A patch that mixes greasy and charged side chains poses a double problem: a binder has to bury the hydrocarbon without leaving the charges stranded away from water. The site considered here, on a bacterial tungsten formylmethanofuran dehydrogenase, is such a patch, built mostly from short helices and loops. The binder is an antibody Fv with a heavy and a light chain. All structures and outcomes below come from computation, and no affinity has been measured.

Target sequence, possibly a single domain of the enzyme: MAEPAKKLWRIEISEKLCKGCGICVDFCPTNALKMSGTIAAISDLDACTGCQLCDLRCPDFAIQVFPR

Starting binder: VH: EVQLLESGGGLVQPGGSLRLSCAASGFTYIIILSMWVRQAPGKGLEWVSGISYDGRTTVYADSVKGRFTISRDNSKNTLYLQMNSLRAEDTAVYYCAYEGYEIDSGEYSVIWGQGTMVTVSS VL: DIQMTQSPSTLSASVGDRVTITCRASQSIYNMLAWYQQKPGKAPKLLIYKASTLQSGVPSRFSGSGSGTEFTLTISSLQPDDFATYYCQQLLRDGTFGQGTKVEIK

Modelled complex:
């Protein structure tokens, strides 16, 4: 049986806006994000489920999640 | 210390409108999400609506969609709930609550107001 | 909306008892669950976030466990101050609550 195509997500992180609070990493339930130095970065994009918890909770507008 | 104060409750007839406000004071807390939660007399907590700190994302319980509008004014540190087309079942104490992080400890916490009563009755 | 179902609705217990309250989600919420305590006439108080992280100032007799769809709040030895109503809340996009569990003294 053929499985449907996996829904894929795109995460955009603005280095200009990110202040490094780590909140998005704390709220990512699948560990798709990490801190890289003083800003957030993608650790494992394939782990992203598109839940948008990081997007919803970023106080600085620095991270957004979109369908690919 | 952040303190929340709700206002705008009162008695209103069915079909009427009220606007609730929630003023925040204090600057030791990073707000990430704000919400309204209501509790009818003798009943449990019911989440009503939430809004991201940037105001771009709003979410509503099905029971209030199309009738209630959450908003915030970050220049005034104030959260609002516009309630239209009120019904008897909207009668409740309305709490505002802020989800966020204490600046000093970095600890996640939720700060609650004391509630404002809304009574919808003929 | 994700439905959150608590059990039991009410329990009677004695001081010193181990108390267990269960919360089930209608779909996976990962570990994104909070537990609250509420006493009459008061705003809710956060006890636990992300299923198992105990808040500062909350007595160590409180603990939380679970992930996915099933979660448990445990009070290891009930104290008089613990008679209250307890709520779970999912922490995804909509913050729906369970119906509550009232803990009464036997």
């Amino acid at each position: 049986m053929a499985e449907p195509a996996k829904k894929l997500w795109r995460i955009e992180i603005s280095e200009k806006l990110c202040k490094g609070c780590g909140i998005c990493v704390d709220f990512c339930p699948t560990n798709a994000l990490k801190m890289s130095g003083t800003i957030a970065a993608i650790s494992d994009l394939d782990a992203c489920t598109g839940c948008q918890l990081c997007d919803l909770r970023c106080p600085d507008f620095a991270i957004q999640v979109f369908p690919r | 210390e952040v303190q929340l104060l709700e206002s705008g409750g009162g008695l209103v007839q069915p079909g009427g409108s009220l606007r609730l406000s929630c003023a925040a004071s204090g600057f030791t807390y990073i707000i990430i999400l704000s919400m309204w939660v209501r509790q009818a007399p003798g009943k449990g907590l019911e989440w009503v609506s939430g809004i991201s700190y940037d105001g771009r994302t709003t979410v509503y319980a099905d029971s209030v969609k199309g009738r209630f509008t959450i908003s915030r004014d970050n220049s005034k540190n104030t959260l609002y709930l516009q309630m239209n087309s009120l019904r008897a079942e909207d009668t409740a104490v309305y709490y505002c609550a802020y989800e966020g992080y204490e600046i000093d400890s970095g600890e996640y916490s939720v700060i609650w107001g004391q509630g404002t009563m809304v009574t919808v009755s003929s | 909306d994700i439905q959150m179902t608590q059990s039991p609705s009410t329990l009677s217990a004695s001081v010193g008892d181990r108390v267990t309250i269960t919360c089930r989600a209608s779909q996976s919420i990962y570990n994104m669950l909070a537990w609250y305590q509420q006493k009459p006439g008061k705003a809710p108080k956060l006890l636990i976030y992300k299923a198992s992280t105990l808040q500062s100032g909350v007595p160590s007799r409180f603990s939380g466990s679970g992930s996915g769809t099933e979660f448990t709040l445990t009070i290891s030895s009930l104290q008089p101050d613990d008679f209250a109503t307890y709520y779970c809340q999912q922490l995804l996009r909509d913050g729906t609550f369970g119906q509550g569990t009232k803990v009464e003294i036997k």

Residues are numbered sequentially along each chain, without an antibody numbering scheme. Each variant is compared with the parent sequence, meaning the best design up to that point.

## Variant 1: heavy Ile32 to Val, light Met32 to Trp

Heavy Ile32, in CDR-H1, rests against target Ile23, Phe27 and Arg57, while light Met32, in CDR-L1, meets target Phe27 and Pro29. With both swaps, predicted affinity falls, and the parent sequence stays.

The variant has no reliable placement on the target. Valine may leave a gap and tryptophan may crowd the area around target Phe27, but the effects cannot be separated.

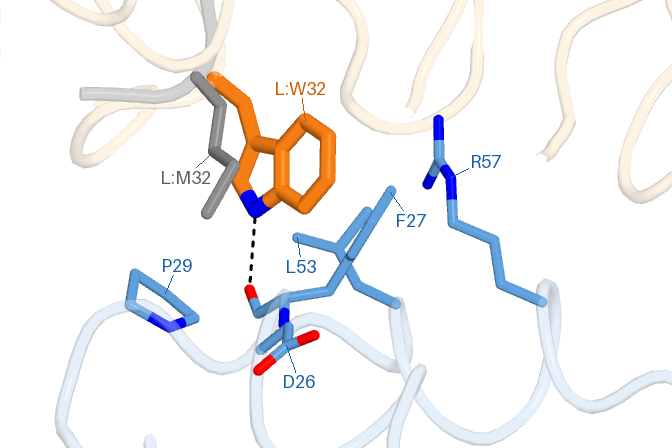
Light Met32 to Trp near target Phe27, Pro29 and Leu53, with the old side chain gray, the new one orange and target residues blue. In every panel, a dashed line is a polar contact in that particular model; only those that persist from model to model count as bonds in the text.

## Variant 2: heavy Ile103 to Arg

Heavy Ile103, in CDR-H3, has no lasting contact with the target. It becomes arginine, and the predicted outcome for binding is an improvement. This variant becomes the parent sequence.

The arginine finds no steady partner either, so the contacts do not explain the gain. A charged side chain may simply suit an exposed position better.

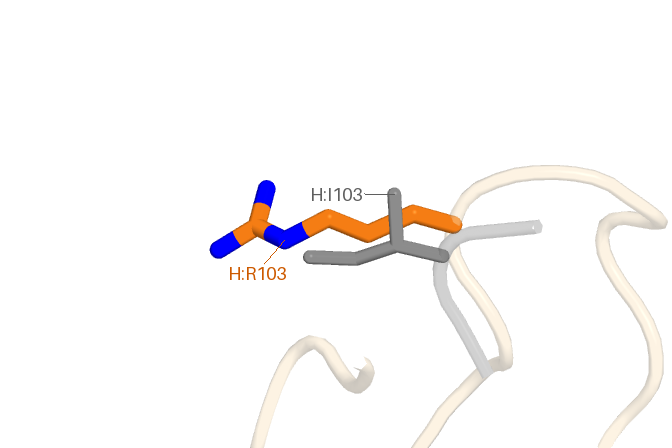
Heavy Ile103 to Arg, with no target residue near enough to be drawn.

## Variant 3: heavy Arg56 to Asp, light Tyr30 to Glu

Heavy Arg56, in CDR-H2, lies against target Phe61. Light Tyr30, in CDR-L1, covers target Pro29 and Thr30 and hydrogen-bonds to target Thr49. The modelled variant looks like a worse binder than the parent sequence and is dropped.

Heavy Asp56 makes no steady contact, and light Glu30 keeps only target Pro29. Both carboxylates offer less surface than the groups they replace, so either could account for the decline.

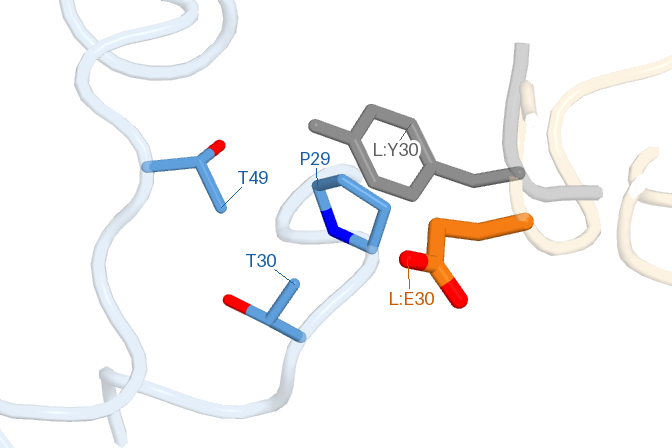
Light Tyr30 to Glu beside target Pro29, Thr30 and Thr49.

## Variant 4: light Tyr30 to Ser

This swap removes the ring that lies over target Pro29 and Thr30 and presents a hydroxyl to target Thr49. Predicted affinity falls sharply, and the parent sequence is kept.

No dependable binding position emerges. Serine has a hydroxyl too, but is probably too short to reach the threonine or cover the proline.

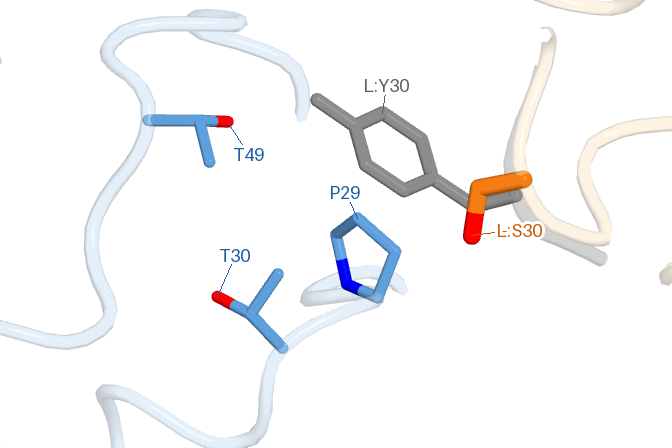
Light Tyr30 to Ser, overlaid on the earlier design's pose, with target Pro29, Thr30 and Thr49.

## Variant 5: heavy Leu33 to Ile, light Leu91 to Asn

Heavy Leu33, in CDR-H1, touches target Leu56, and the backbone of light Leu91, in CDR-L3, hydrogen-bonds to target Arg57. The computed outcome for binding is a decline, so neither swap is kept.

Heavy Ile33 contacts target Arg57 instead of Leu56. Light Asn91 loses the hydrogen bond and only grazes target Leu53 and Arg57. Asparagine has the same backbone groups as leucine, so the loss suggests a local shift, which either swap might cause.

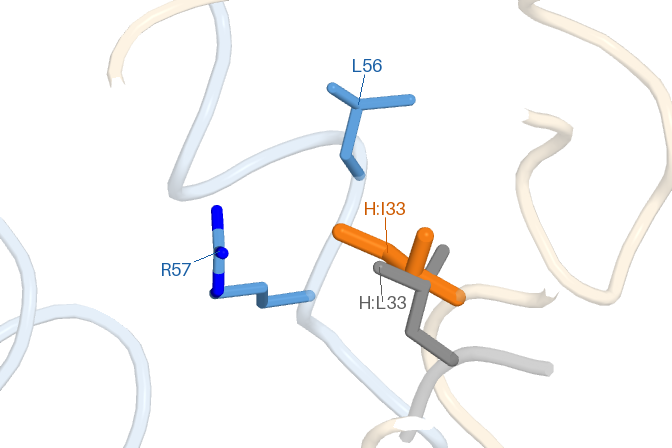
Heavy Leu33 to Ile near target Leu56 and Arg57.

## Variant 6: heavy Leu33 to Pro

Here the leucine that meets target Leu56 is the only residue changed. The proline variant is predicted to be a worse binder than the parent sequence and is set aside.

Its position on the target is uncertain. Proline has less reach and constrains the backbone, and either property could disturb the fit against target Leu56.

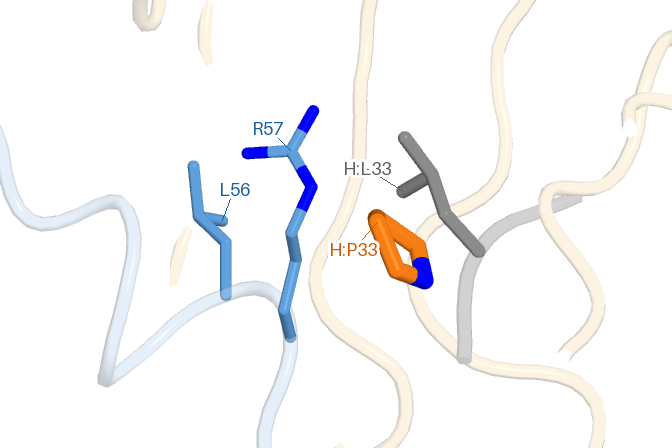
Heavy Leu33 to Pro with target Leu56 and Arg57.

## Variant 7: heavy Ile32 to Arg, heavy Glu99 to Tyr

In the parent sequence, heavy Ile32 sits among target Ile23, Phe27, Arg57 and Pro59, and heavy Glu99, in CDR-H3, forms a salt bridge with that arginine. With these swaps, expected affinity drops steeply. Both are discarded.

The model yields no trustworthy complex. The pair removes the counter-charge for target Arg57 and adds a positive charge beside it in a largely nonpolar spot, a plausible double penalty.

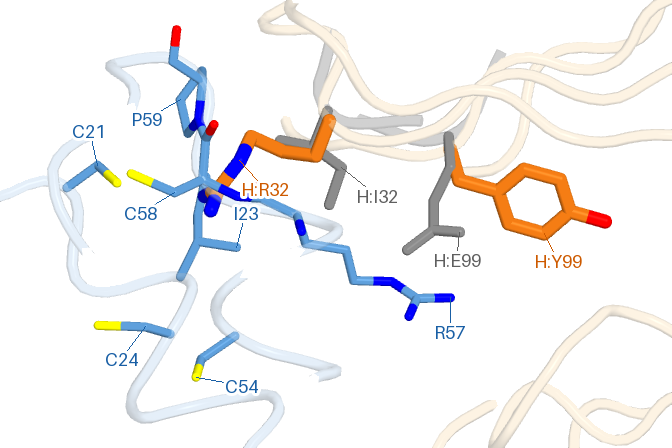
Heavy Ile32 to Arg and heavy Glu99 to Tyr, overlaid on the earlier design's pose, near target Ile23, Arg57 and Pro59.

## Variant 8: light Tyr30 to Leu

Leucine replaces the tyrosine that contacts target Pro29, Thr30 and Thr49. The predicted outcome for binding is a decline, and the tyrosine stays.

Light Leu30 retains only target Pro29. Light Met32 also loses that proline and light Arg93 loses its hydrogen bond to target Gln52, although heavy Leu33 gains contact with target Arg57. Taken with the serine and glutamate results, this suggests the position needs both a broad ring and a far-reaching hydroxyl.

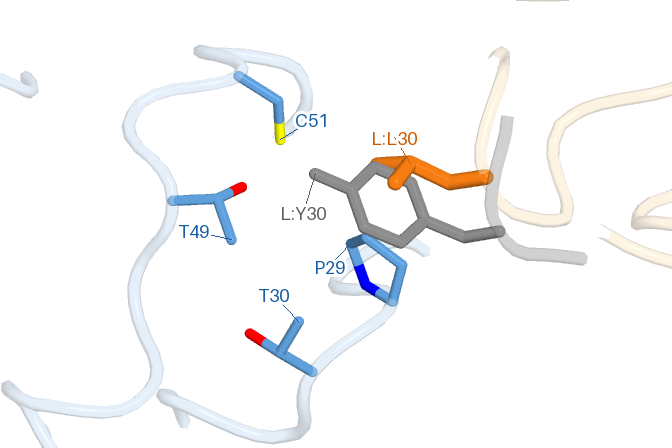
Light Tyr30 to Leu near target Pro29, Thr30 and Thr49.

## Variant 9: heavy Ser52 to Asp, light Tyr49 to Leu

Heavy Ser52, in CDR-H2, touches target Leu56. Light Tyr49, a framework residue, only brushes target Asp26 in the parent sequence. The modelled variant looks like neither a better nor a worse binder, and it is not carried forward.

Neither new residue holds a contact, and the heavy chain shifts its grip. Heavy Tyr101 gains target Cys21, heavy Arg103 forms a salt bridge with target Asp60, and heavy Tyr108 hydrogen-bonds to target Arg57. Meanwhile heavy Ile32 loses target Ile23, and heavy Leu33 and Thr57 lose target Leu56. These changes may roughly cancel.

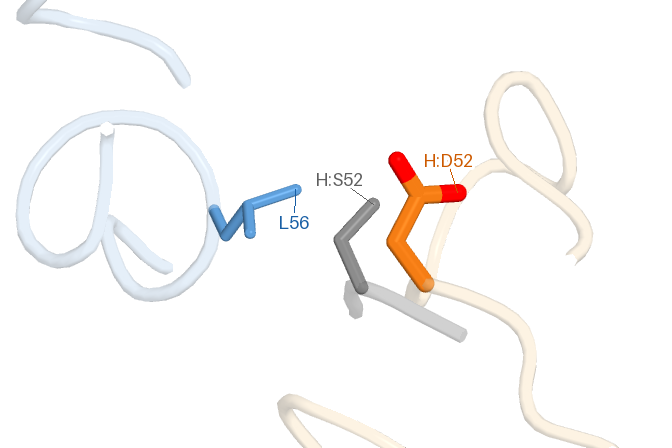
Heavy Ser52 to Asp beside target Leu56.

## Variant 10: light Arg93 to Tyr

Light Arg93, in CDR-L3, hydrogen-bonds to target Gln52. With tyrosine in its place, predicted affinity falls a long way, and the parent sequence stands.

The variant cannot be placed with confidence. A rigid ring probably cannot follow the path by which the flexible arginine reaches the glutamine.

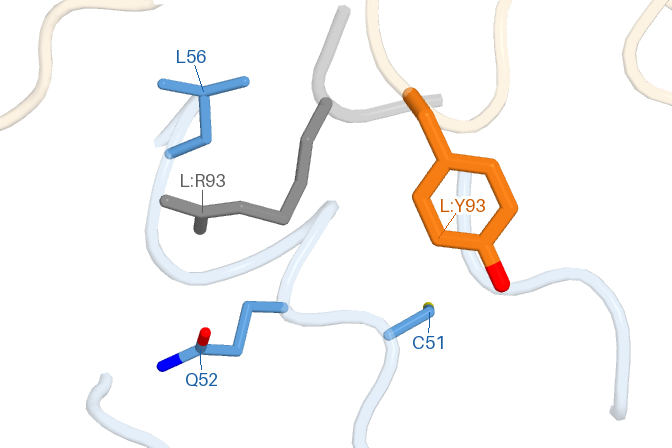
Light Arg93 to Tyr near target Cys51, Gln52 and Leu56.

## Variant 11: heavy Ser52 to Phe, light Met32 to Lys

Heavy Ser52 adjoins target Leu56, and light Met32 lies against target Phe27, Pro29 and Leu53. The computed outcome for binding is a large decline. Neither swap is retained.

No well-defined complex results. Lysine brings a charge into a hydrophobic cluster, and phenylalanine may be too large for the serine's space. Either or both could be responsible.

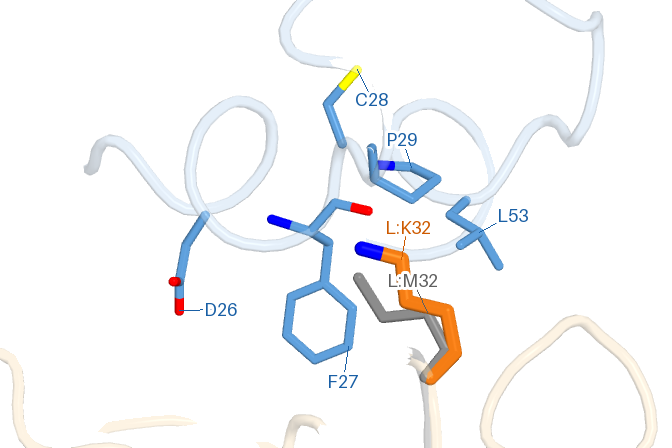
Light Met32 to Lys, overlaid on the earlier design's pose, with target Phe27, Pro29 and Leu53.

## Variant 12: heavy Ser52 to Glu

The serine next to target Leu56 now changes alone. The glutamate variant is expected to bind more weakly than the parent sequence and is dropped.

Its placement is unreliable. Since the shorter aspartate is tolerated, at least alongside light Tyr49 to Leu, limited room seems a likelier explanation than negative charge alone.

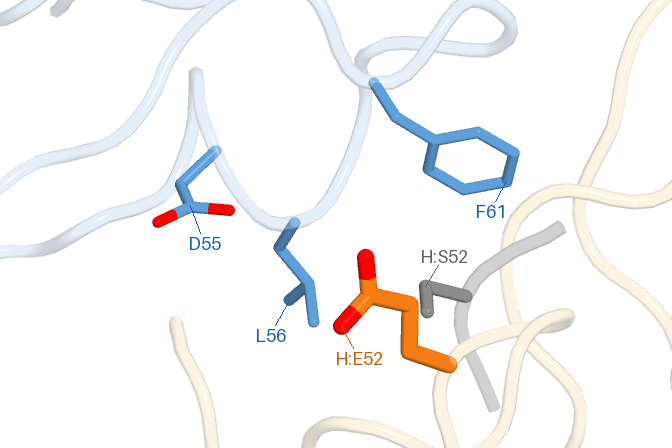
Heavy Ser52 to Glu near target Asp55, Leu56 and Phe61.

## Variant 13: light Arg93 to Met

Methionine replaces the arginine that bonds to target Gln52. Modelled affinity falls, so the arginine remains.

Light Met93 loses the hydrogen bond and only skims target Leu56, while heavy Leu33 picks up target Arg57. Methionine is long and flexible but has no donor group. Together with the tyrosine result, this suggests the position needs a hydrogen-bond donor on a flexible stem.

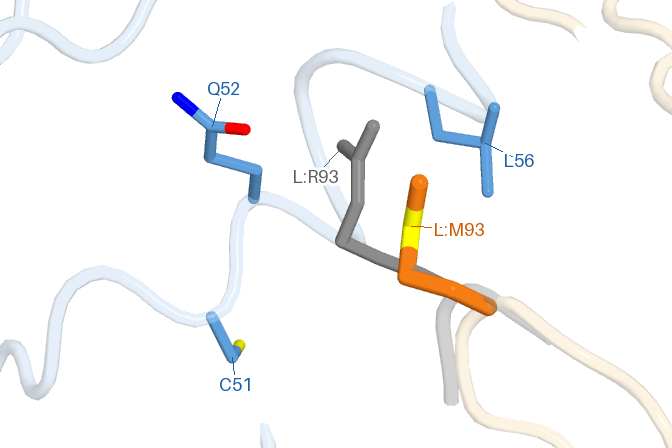
Light Arg93 to Met with target Cys51, Gln52 and Leu56.

## Variant 14: heavy Tyr108 to Trp

Heavy Tyr108, in CDR-H3, leans on target Phe27. With tryptophan there, the predicted outcome for binding is essentially no change, and the parent sequence is kept.

Heavy Trp108 still meets target Phe27, but heavy Tyr101 loses both that ring and its hydrogen bond to target Asp26. The larger aromatic may gain surface at its neighbour's expense.

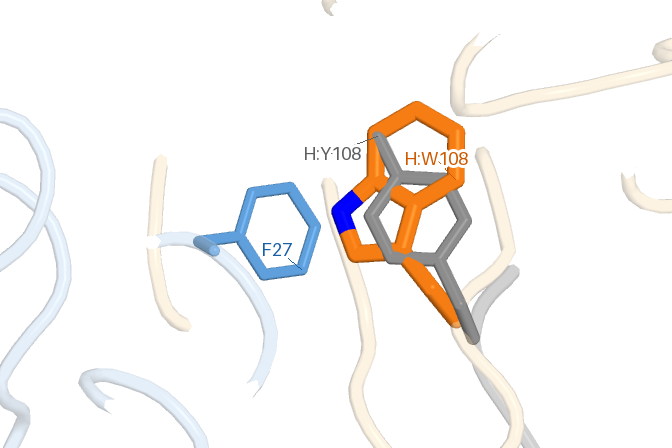
Heavy Tyr108 to Trp beside target Phe27.

## Variant 15: light Leu92 to Met

Light Leu92, in CDR-L3, rests on target Leu53. The methionine variant looks like a better binder in the prediction and becomes the parent sequence.

Light Met92 keeps target Leu53, and its backbone adds a hydrogen bond to target Arg57. The unbranched side chain may let the loop settle closer while preserving the hydrophobic contact.

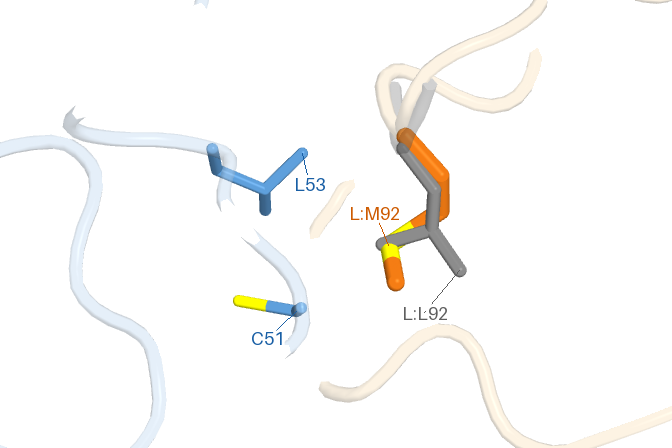
Light Leu92 to Met near target Cys51 and Leu53.

## Variant 16: heavy Asp54 to Ser, heavy Thr57 to Arg

Both positions are in CDR-H2, where heavy Asp54 touches target Phe61 and heavy Thr57 touches target Leu56. With the two swaps, predicted affinity rises, and both are carried forward.

Heavy Arg57 forms a salt bridge with target Asp55 and lies along target Leu56 and Phe61, while heavy Ser54 only grazes target Pro59 and Phe61. Heavy Tyr101 gains packing against target Asp26. In exchange, heavy Ser52 loses target Leu56, light Met32 loses target Pro29, and light Lys50 loses its salt bridge to target Asp26. Arginine's long stem and charged tip seem well suited to this mixed surface, but removing the aspartate may also help, and neither swap is tested alone.

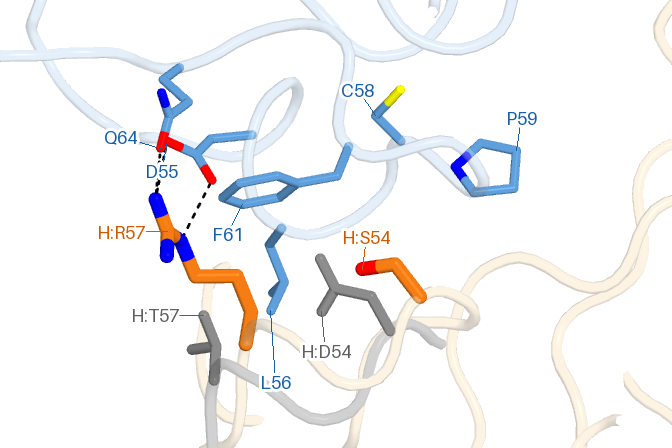
Heavy Thr57 to Arg and heavy Asp54 to Ser near target Asp55, Leu56, Pro59 and Phe61.

## The resulting design

Variant 16 is the best design overall, carrying heavy Asp54 to Ser, Thr57 to Arg and Ile103 to Arg, along with light Leu92 to Met. It is predicted to bind far better than the starting binder, though its modelled interface is only moderately confident. In this complex, heavy Arg103 hydrogen-bonds to the backbone of target Lys19 and Gly20.

Final binder: VH: EVQLLESGGGLVQPGGSLRLSCAASGFTYIIILSMWVRQAPGKGLEWVSGISYSGRRTVYADSVKGRFTISRDNSKNTLYLQMNSLRAEDTAVYYCAYEGYERDSGEYSVIWGQGTMVTVSS VL: DIQMTQSPSTLSASVGDRVTITCRASQSIYNMLAWYQQKPGKAPKLLIYKASTLQSGVPSRFSGSGSGTEFTLTISSLQPDDFATYYCQQLMRDGTFGQGTKVEIK

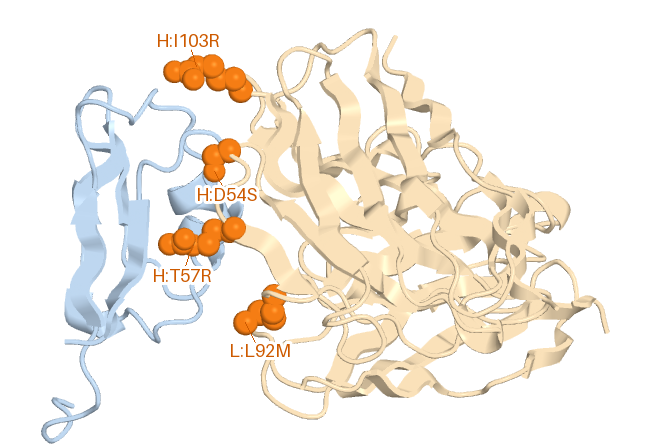
The whole final complex, with the target pale blue, the binder pale orange and the side chains that differ from the start shown as orange spheres.

## What the predictions favor

The predictions favor nonpolar cover for target Ile23, Phe27, Leu53 and Leu56, supplied by heavy Ile32 and Leu33 and light Met32 and Met92. An aromatic at heavy 108 adds to it, with tryptophan offering no advantage over tyrosine. Within this cover, target Arg57 is met by the carboxylate of heavy Glu99 and the backbone of light residues 91 and 92.

Around the edge, they favor long side chains with polar tips. The clearest cases are light Tyr30, spanning target Pro29, Thr30 and Thr49, and light Arg93, reaching target Gln52. Heavy Tyr101 bonds to target Asp26. Arginine is favored at heavy 103 and, alongside serine at heavy 54, at heavy 57 opposite target Asp55.

They disfavor shortening light Tyr30, replacing light Arg93 with tyrosine or methionine, putting proline at heavy 33, and placing a long side chain at heavy 52. On the weaker evidence of paired swaps, they also argue against adding charge at position 32 of either chain and against removing the acid that faces target Arg57.